The target is a ribonuclease domain-containing protein from Rathayibacter.

Target sequence: MPERPTTLLERLDTTGEKFPNIRGGQTYDNRPEEGYMFLPTARSDGSPISYKEYDLYPKVPGQKRGLERLVTGDDGSAYYTSDHYHNFIQIRGEQ

Starting nanobody, numbered sequentially along the chain: QVQLQESGGGLVQAGSSLRLACAATGSLDNLEFTGWYRQAPGKQRGMVAIIYINGNIKYADSVKGRFTISRDNAKNTVYLQMNSLKPEDTATYYCHALLSSDDDDDDDYEDYWGQGTQVTVSS

Predicted complex (target, then binder):
Amino acid sequence: MPERPTTLLERLDTTGEKFPNIRGGQTYDNRPEEGYMFLPTARSDGSPISYKEYDLYPKVPGQKRGLERLVTGDDGSAYYTSDHYHNFIQIRGEQ
Amino acid sequence: QVQLQESGGGLVQAGSSLRLACAATGSLDNLEFTGWYRQAPGKQRGMVAIIYINGNIKYADSVKGRFTISRDNAKNTVYLQMNSLKPEDTATYYCHALLSSDDDDDDDYEDYWGQGTQVTVSS
Repeated sequence: MPERPTTLLERLDTTGEKFPNIRGGQTYDNRPEEGYMFLPTARSDGSPISYKEYDLYPKVPGQKRGLERLVTGDDGSAYYTSDHYHNFIQIRGEQ
Repeated sequence: QVQLQESGGGLVQAGSSLRLACAATGSLDNLEFTGWYRQAPGKQRGMVAIIYINGNIKYADSVKGRFTISRDNAKNTVYLQMNSLKPEDTATYYCHALLSSDDDDDDDYEDYWGQGTQVTVSS
């Protein structure tokens, strides 16, 4: 796993802000779909989890946006994907 | 439109090898990655191995060192060499491709799936 997703997560933890001039902070729609890893829907206490997604790199005009994302849960969880939400590496679980 | 067709599945004993092939027809000009997923009964479909258009390869931890993905670009065919097969590898194996679209939408990606080929590994 590359270092950049962890760097963004640390920035979000300490400042509440994403990388400047890079897309992110919108809701990630976590739903069951074939080929896509379904993330947990509820905390250990049963309350629901909402997710946000962040790009890791700025959009370059004339190029596709790319496949890499950081996804964070409001339970403190965080996940990295390099294949456009098909698979995630868990950075951390519920906090 | 892309069509994917798997072949090479079967029933084998533990410790055996199998080689899966996935032939693609249609345009792959916008291919981002292709590879293999598998689904056992009662489980979600999960990644086994993928190869990105830039040649980078990713494996599930459970198959590292036993399975090898490769791609023949001239034939538009992706292979999965499965060695040292275990009963836990029993599943339907699906070929997959993710393509980007040509339009300006930054999240306009399309998944294509094969029909699946059964691999059964007896103990």

All structures and binding effects described here are computed predictions rather than measurements.

## Round 1: Y109D

What happens when the binder's CDR3 takes the mutation Y109D?

Prediction: It comes out far behind the parent sequence, the best design so far, which here is the starting nanobody. Y109 rests against target L67 and H84 and hydrogen-bonds to the G66 backbone. With aspartate, no reliable binding pose emerges, perhaps because a short, charged side chain cannot replace the ring.

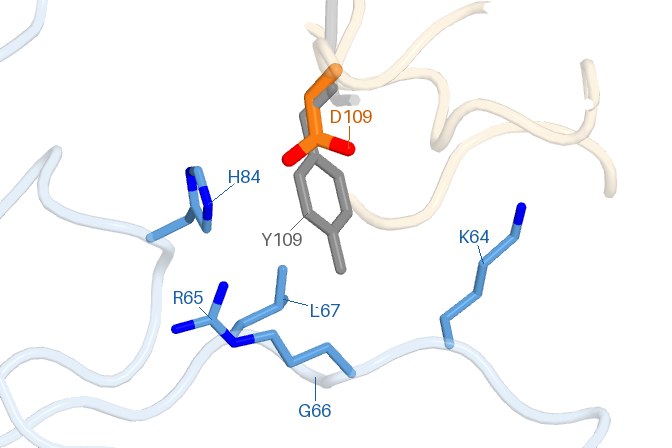
Y109D laid onto the parent pose near target G66, L67 and H84, with the old side chain gray, the new one orange and target residues blue. Throughout, dashed lines are the polar contacts of just the one model drawn; the discussion ignores those that don't recur across predictions.

## Round 2: F33R

How does F33R, in the binder's CDR1, fare?

Prediction: The calculation strongly disfavors it. F33 lies against target L67, D83 and H86. Arginine might seem a partner for D83, but the complex cannot be placed with confidence, suggesting that this site prefers a ring to a flexible, charged chain.

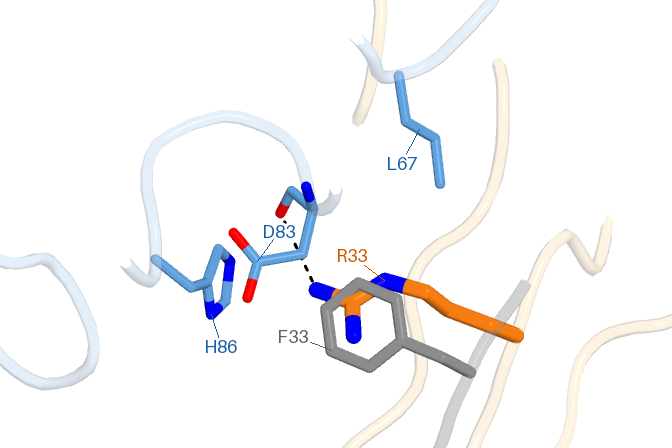
F33R beside target L67, D83 and H86.

## Round 3: D102E

Does lengthening a CDR3 acid with D102E matter?

Prediction: The variant comes out about level, and the parent sequence stays. Neither acid keeps a consistent contact with the target, so the extra methylene probably has little to affect.

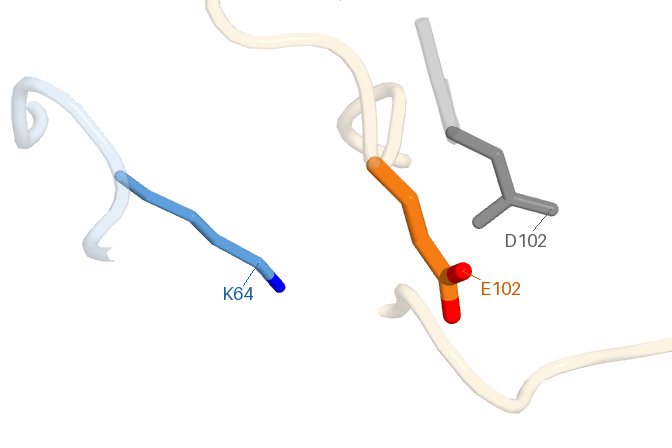
D102E near target K64.

## Round 4: S101A

What does removing a CDR3 hydroxyl with S101A do?

Prediction: It comes out ahead and joins the parent sequence. Both serine and alanine hydrogen-bond to target K64 through their backbone. The gains lie nearby: binder D103 and D105 add backbone hydrogen bonds to K64, and D103 also forms a salt bridge with it. Alanine may help the loop settle around this lysine.

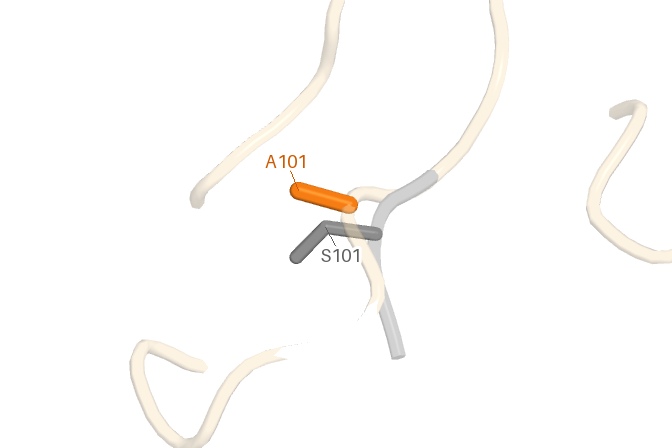
S101A, with no target residue close enough to be drawn.

## Round 5: D111W

How does the large ring of D111W fare in CDR3?

Prediction: The calculation disfavors it. D111 hydrogen-bonds to target Y36 and H86 but sits near the like-charged E33. Tryptophan removes that charge, lies against Y36 and H86, and hydrogen-bonds to the E34 backbone. Its neighbors shift too: binder Y37 trades target G35 for D83 and H86, while binder F33 loses H86. With gains and losses mixed, the contacts give no clear cause.

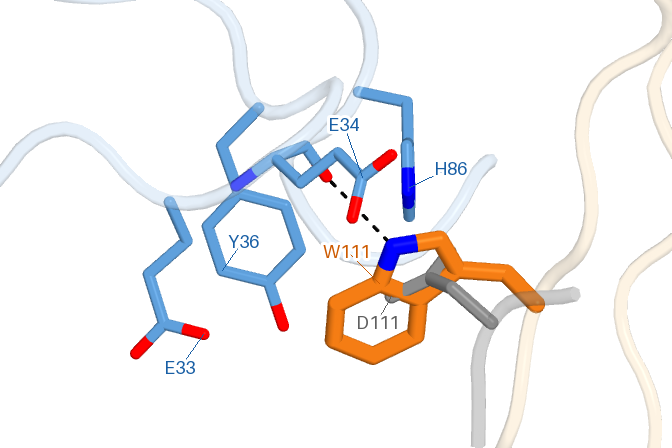
D111W among target E33, E34, Y36 and H86.

## Round 6: D103S

What follows from D103S in CDR3?

Prediction: This variant falls behind the parent sequence. Serine keeps the backbone hydrogen bond to target K64 but cannot form the salt bridge. Binder D105 also loses its bond to K64, and D106 its salt bridge to target R23, so the charge at 103 may help position the whole acidic stretch.

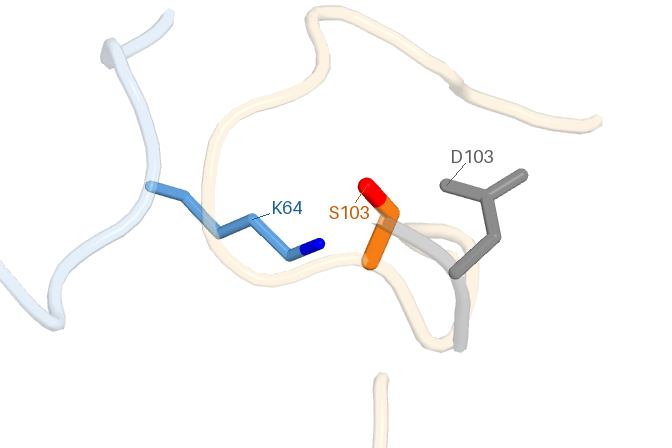
D103S beside target K64.

## Round 7: D107E

Are the two acids interchangeable in the CDR3 mutation D107E?

Prediction: Glutamate comes out behind. D107 forms salt bridges with target R65 and R69 and a hydrogen bond with H84. E107 keeps R65 but pairs with R23, giving up R69 and H84, while binder A101 and D103 lose their backbone bonds to target K64. Aspartate's shorter reach appears to fit this site better.

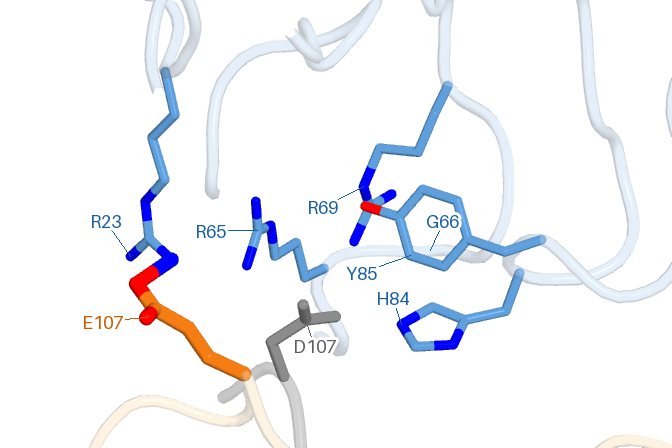
D107E among target R23, R65, R69 and H84.

## Round 8: Y109W

What does a larger aromatic, Y109W, do in CDR3?

Prediction: It is disfavored by the calculation. Tryptophan still covers target L67 and H84, adding contact with R65 and a hydrogen bond to H84. However, tyrosine's bond to the G66 backbone disappears, and binder S100, A101 and D103 lose contacts with target K64. The bulkier ring may displace the loop.

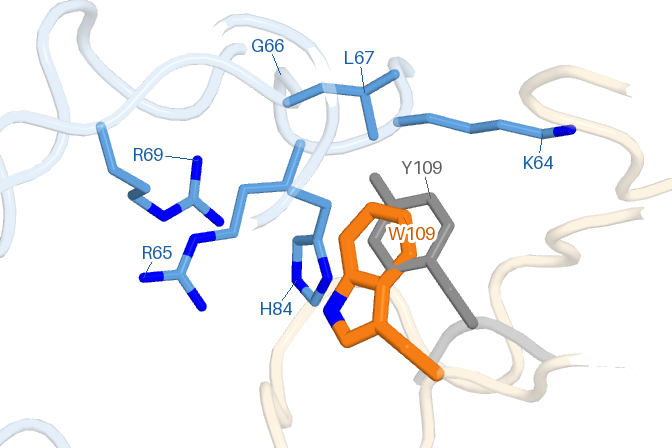
Y109W near target R65, G66, L67 and H84.

## Round 9: Y109F

And what of Y109F, which removes only the hydroxyl?

Prediction: Phenylalanine also comes out behind. It preserves the packing against target L67 and H84 but not the hydrogen bond to G66, and the salt bridge between binder D103 and target K64 is lost. The ring alone seems insufficient; the hydroxyl probably helps anchor CDR3.

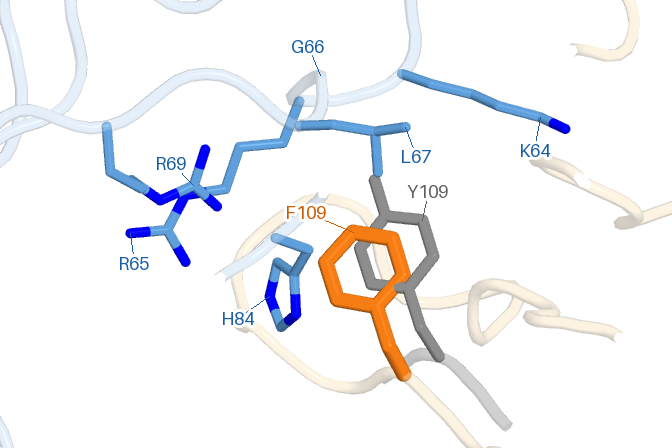
Y109F near target G66, L67 and H84.

## Round 10: L98H

How does a polar ring fare with L98H in CDR3?

Prediction: It lands far behind the parent sequence. L98 sits against target H86. Histidine keeps that contact and adds packing and a hydrogen bond with H84. Yet binder Y52 loses its hydrogen bonds to target S82, and A101 its bond to K64. Accommodating histidine may cost more elsewhere than it gains locally.

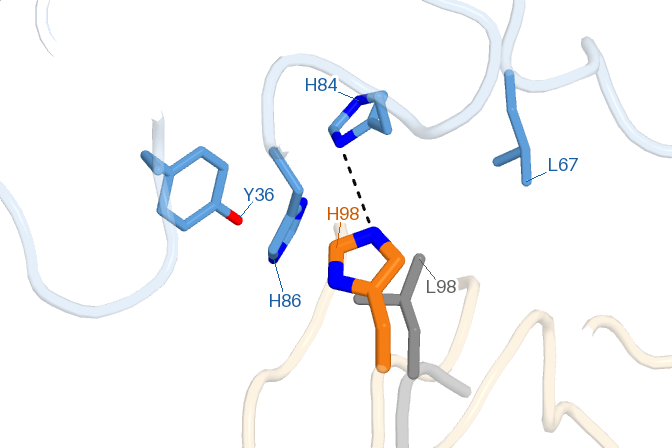
L98H among target Y36, L67, H84 and H86.

## Round 11: D111P

What happens when D111P puts proline into CDR3?

Prediction: The calculation strongly favors it, and it enters the parent sequence. Proline gives up aspartate's hydrogen bonds to target Y36 and H86, only grazing both, and removes the charge near target E33. Binder Y37 shifts onto target D83 and H86, and binder Q44 meets M37.

The disfavored tryptophan also removes the charge and shifts Y37, so those changes cannot be the whole explanation. Proline's compact shape or its restraint of the backbone may make the difference.

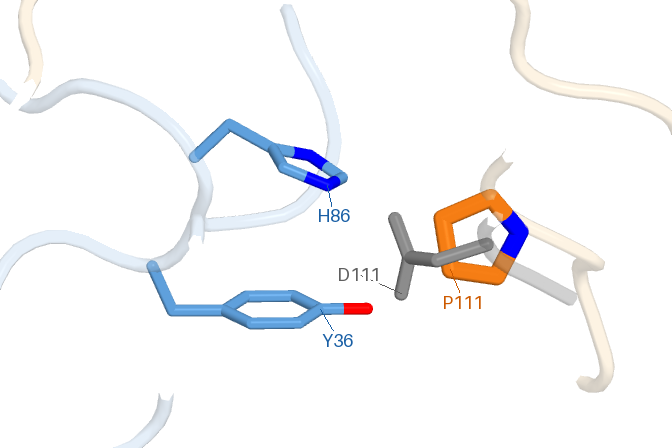
D111P beside target Y36 and H86.

## Round 12: Y52L

What is the effect of Y52L in the binder's CDR2?

Prediction: Leucine comes out behind. Y52 leans on target L67 and hydrogen-bonds to both the side chain and backbone of S82. Leucine makes no lasting contact with the target, probably because it lacks tyrosine's reach as well as its hydroxyl.

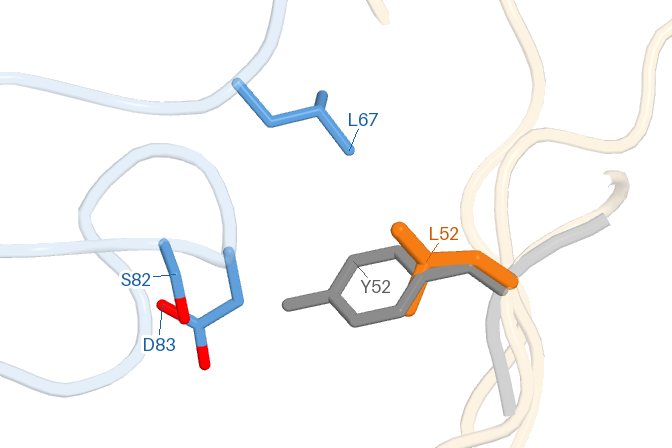
Y52L near target L67, S82 and D83.

## Round 13: D106E

Does side-chain length matter in the CDR3 mutation D106E?

Prediction: The calculation finds little difference, leaving the parent sequence unchanged. Both acids form salt bridges with target R23 and K59 and a backbone hydrogen bond with R65, although glutamate no longer packs against K64. These long, flexible partners can presumably adjust to either length.

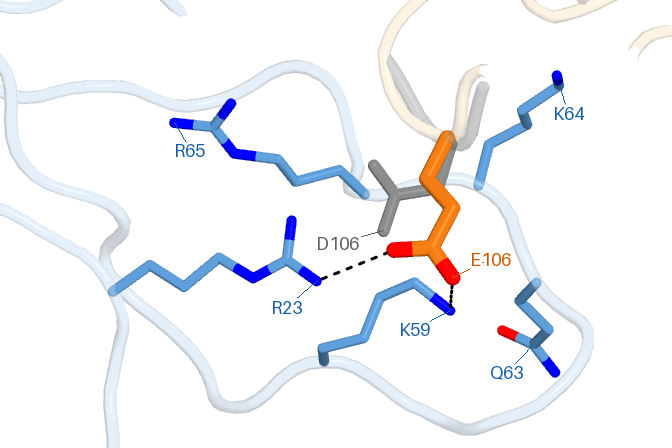
D106E among target R23, K59, K64 and R65.

## Round 14: F33Y

What does adding a hydroxyl with F33Y do in CDR1?

Prediction: It comes out ahead and is carried into the parent sequence. Tyrosine keeps phenylalanine's packing against target L67 and D83 and adds a hydrogen bond to the D83 backbone. Nearby, binder P111 settles against target H86, while binder H96 loses its hydrogen bond to that residue. Gaining a polar contact without giving up the ring plausibly explains the improvement.

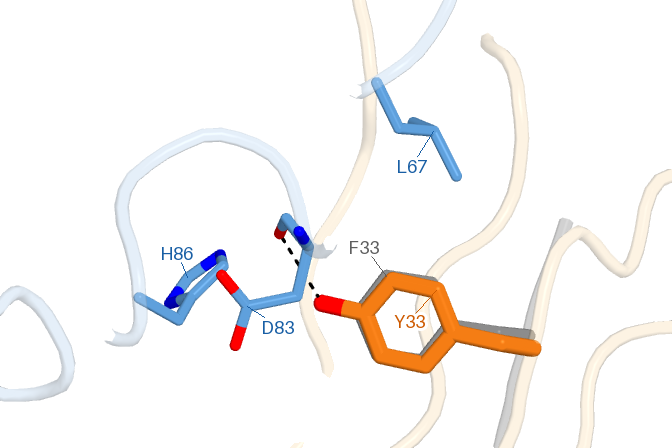
F33Y beside target L67, D83 and H86.

## Round 15: D103H

How does histidine fare in the CDR3 mutation D103H?

Prediction: The calculation disfavors it. D103 holds target K64 through a salt bridge and a backbone hydrogen bond, whereas histidine only brushes the lysine. Together with the serine result, this suggests that the position needs a negative charge.

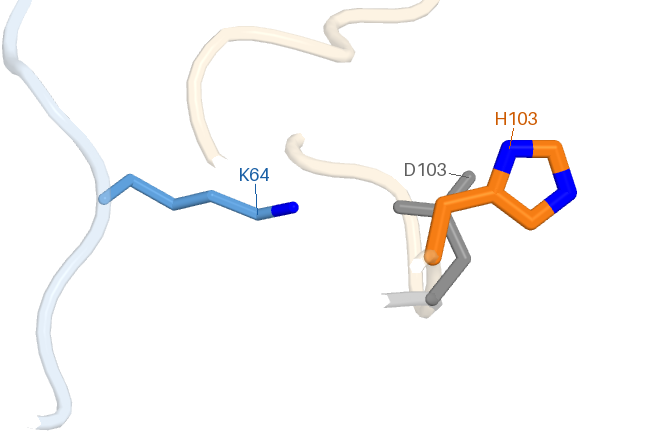
D103H beside target K64.

## Round 16: S100G

What happens when S100G removes a CDR3 side chain?

Prediction: It comes out about even, so the parent sequence stands. S100 rests against target K64, while glycine hardly reaches it, and binder D103 loses its backbone bond to that lysine. These contacts appear dispensable in this setting.

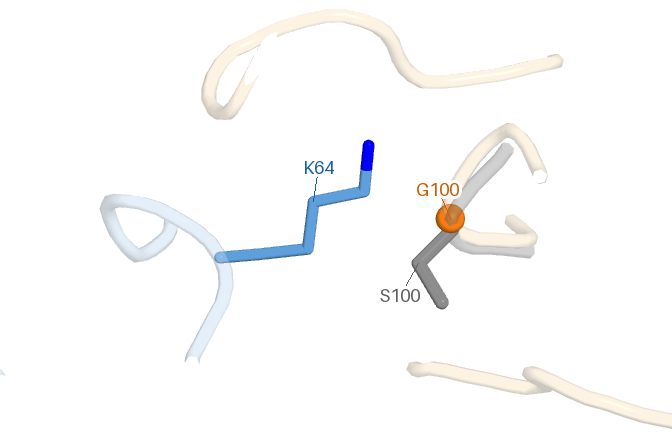
S100G beside target K64.

## What the predictions favor

The best design carries F33Y+S101A+D111P. It comes out far ahead of the starting nanobody, with a confidently predicted interface.

Final sequence: QVQLQESGGGLVQAGSSLRLACAATGSLDNLEYTGWYRQAPGKQRGMVAIIYINGNIKYADSVKGRFTISRDNAKNTVYLQMNSLKPEDTATYYCHALLSADDDDDDDYEPYWGQGTQVTVSS

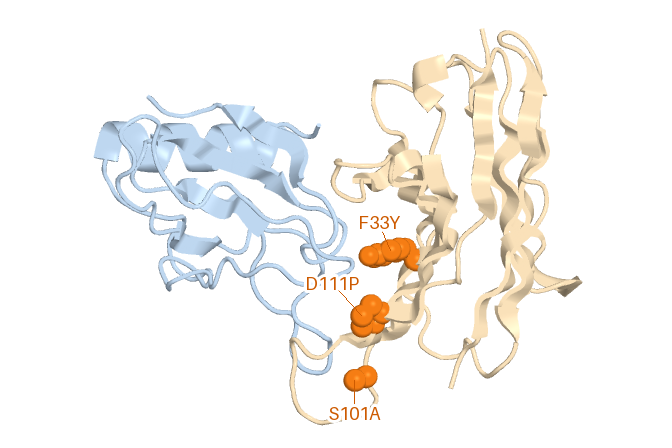
The final complex, with the target pale blue, the binder pale orange and the side chains that differ from the start as orange spheres.

The predictions favor an acidic CDR3 facing the target's basic residues: D103 for K64, D107 for R65 and R69, and either acid at 106 for R23 and K59. They also favor tyrosines at binder positions 33, 52 and 109, each packing against target L67 while hydrogen-bonding to the target backbone at D83, S82 and G66, respectively.

Among the residues tried, alanine at binder position 101, proline at 111 and leucine at 98 do best, while 100 and 102 tolerate the small changes tested. Binder framework residues Y37, Q44, R45, M47 and W113 complete the modelled interface, though no round mutates them.

The calculations argue against replacing the tyrosine or phenylalanine rings with charged or aliphatic side chains, changing Y109 even to another aromatic, removing the charge at 103 or lengthening D107. Histidine at 98 and tryptophan at 109 or 111 are also disfavored, despite the new contacts they make with the target.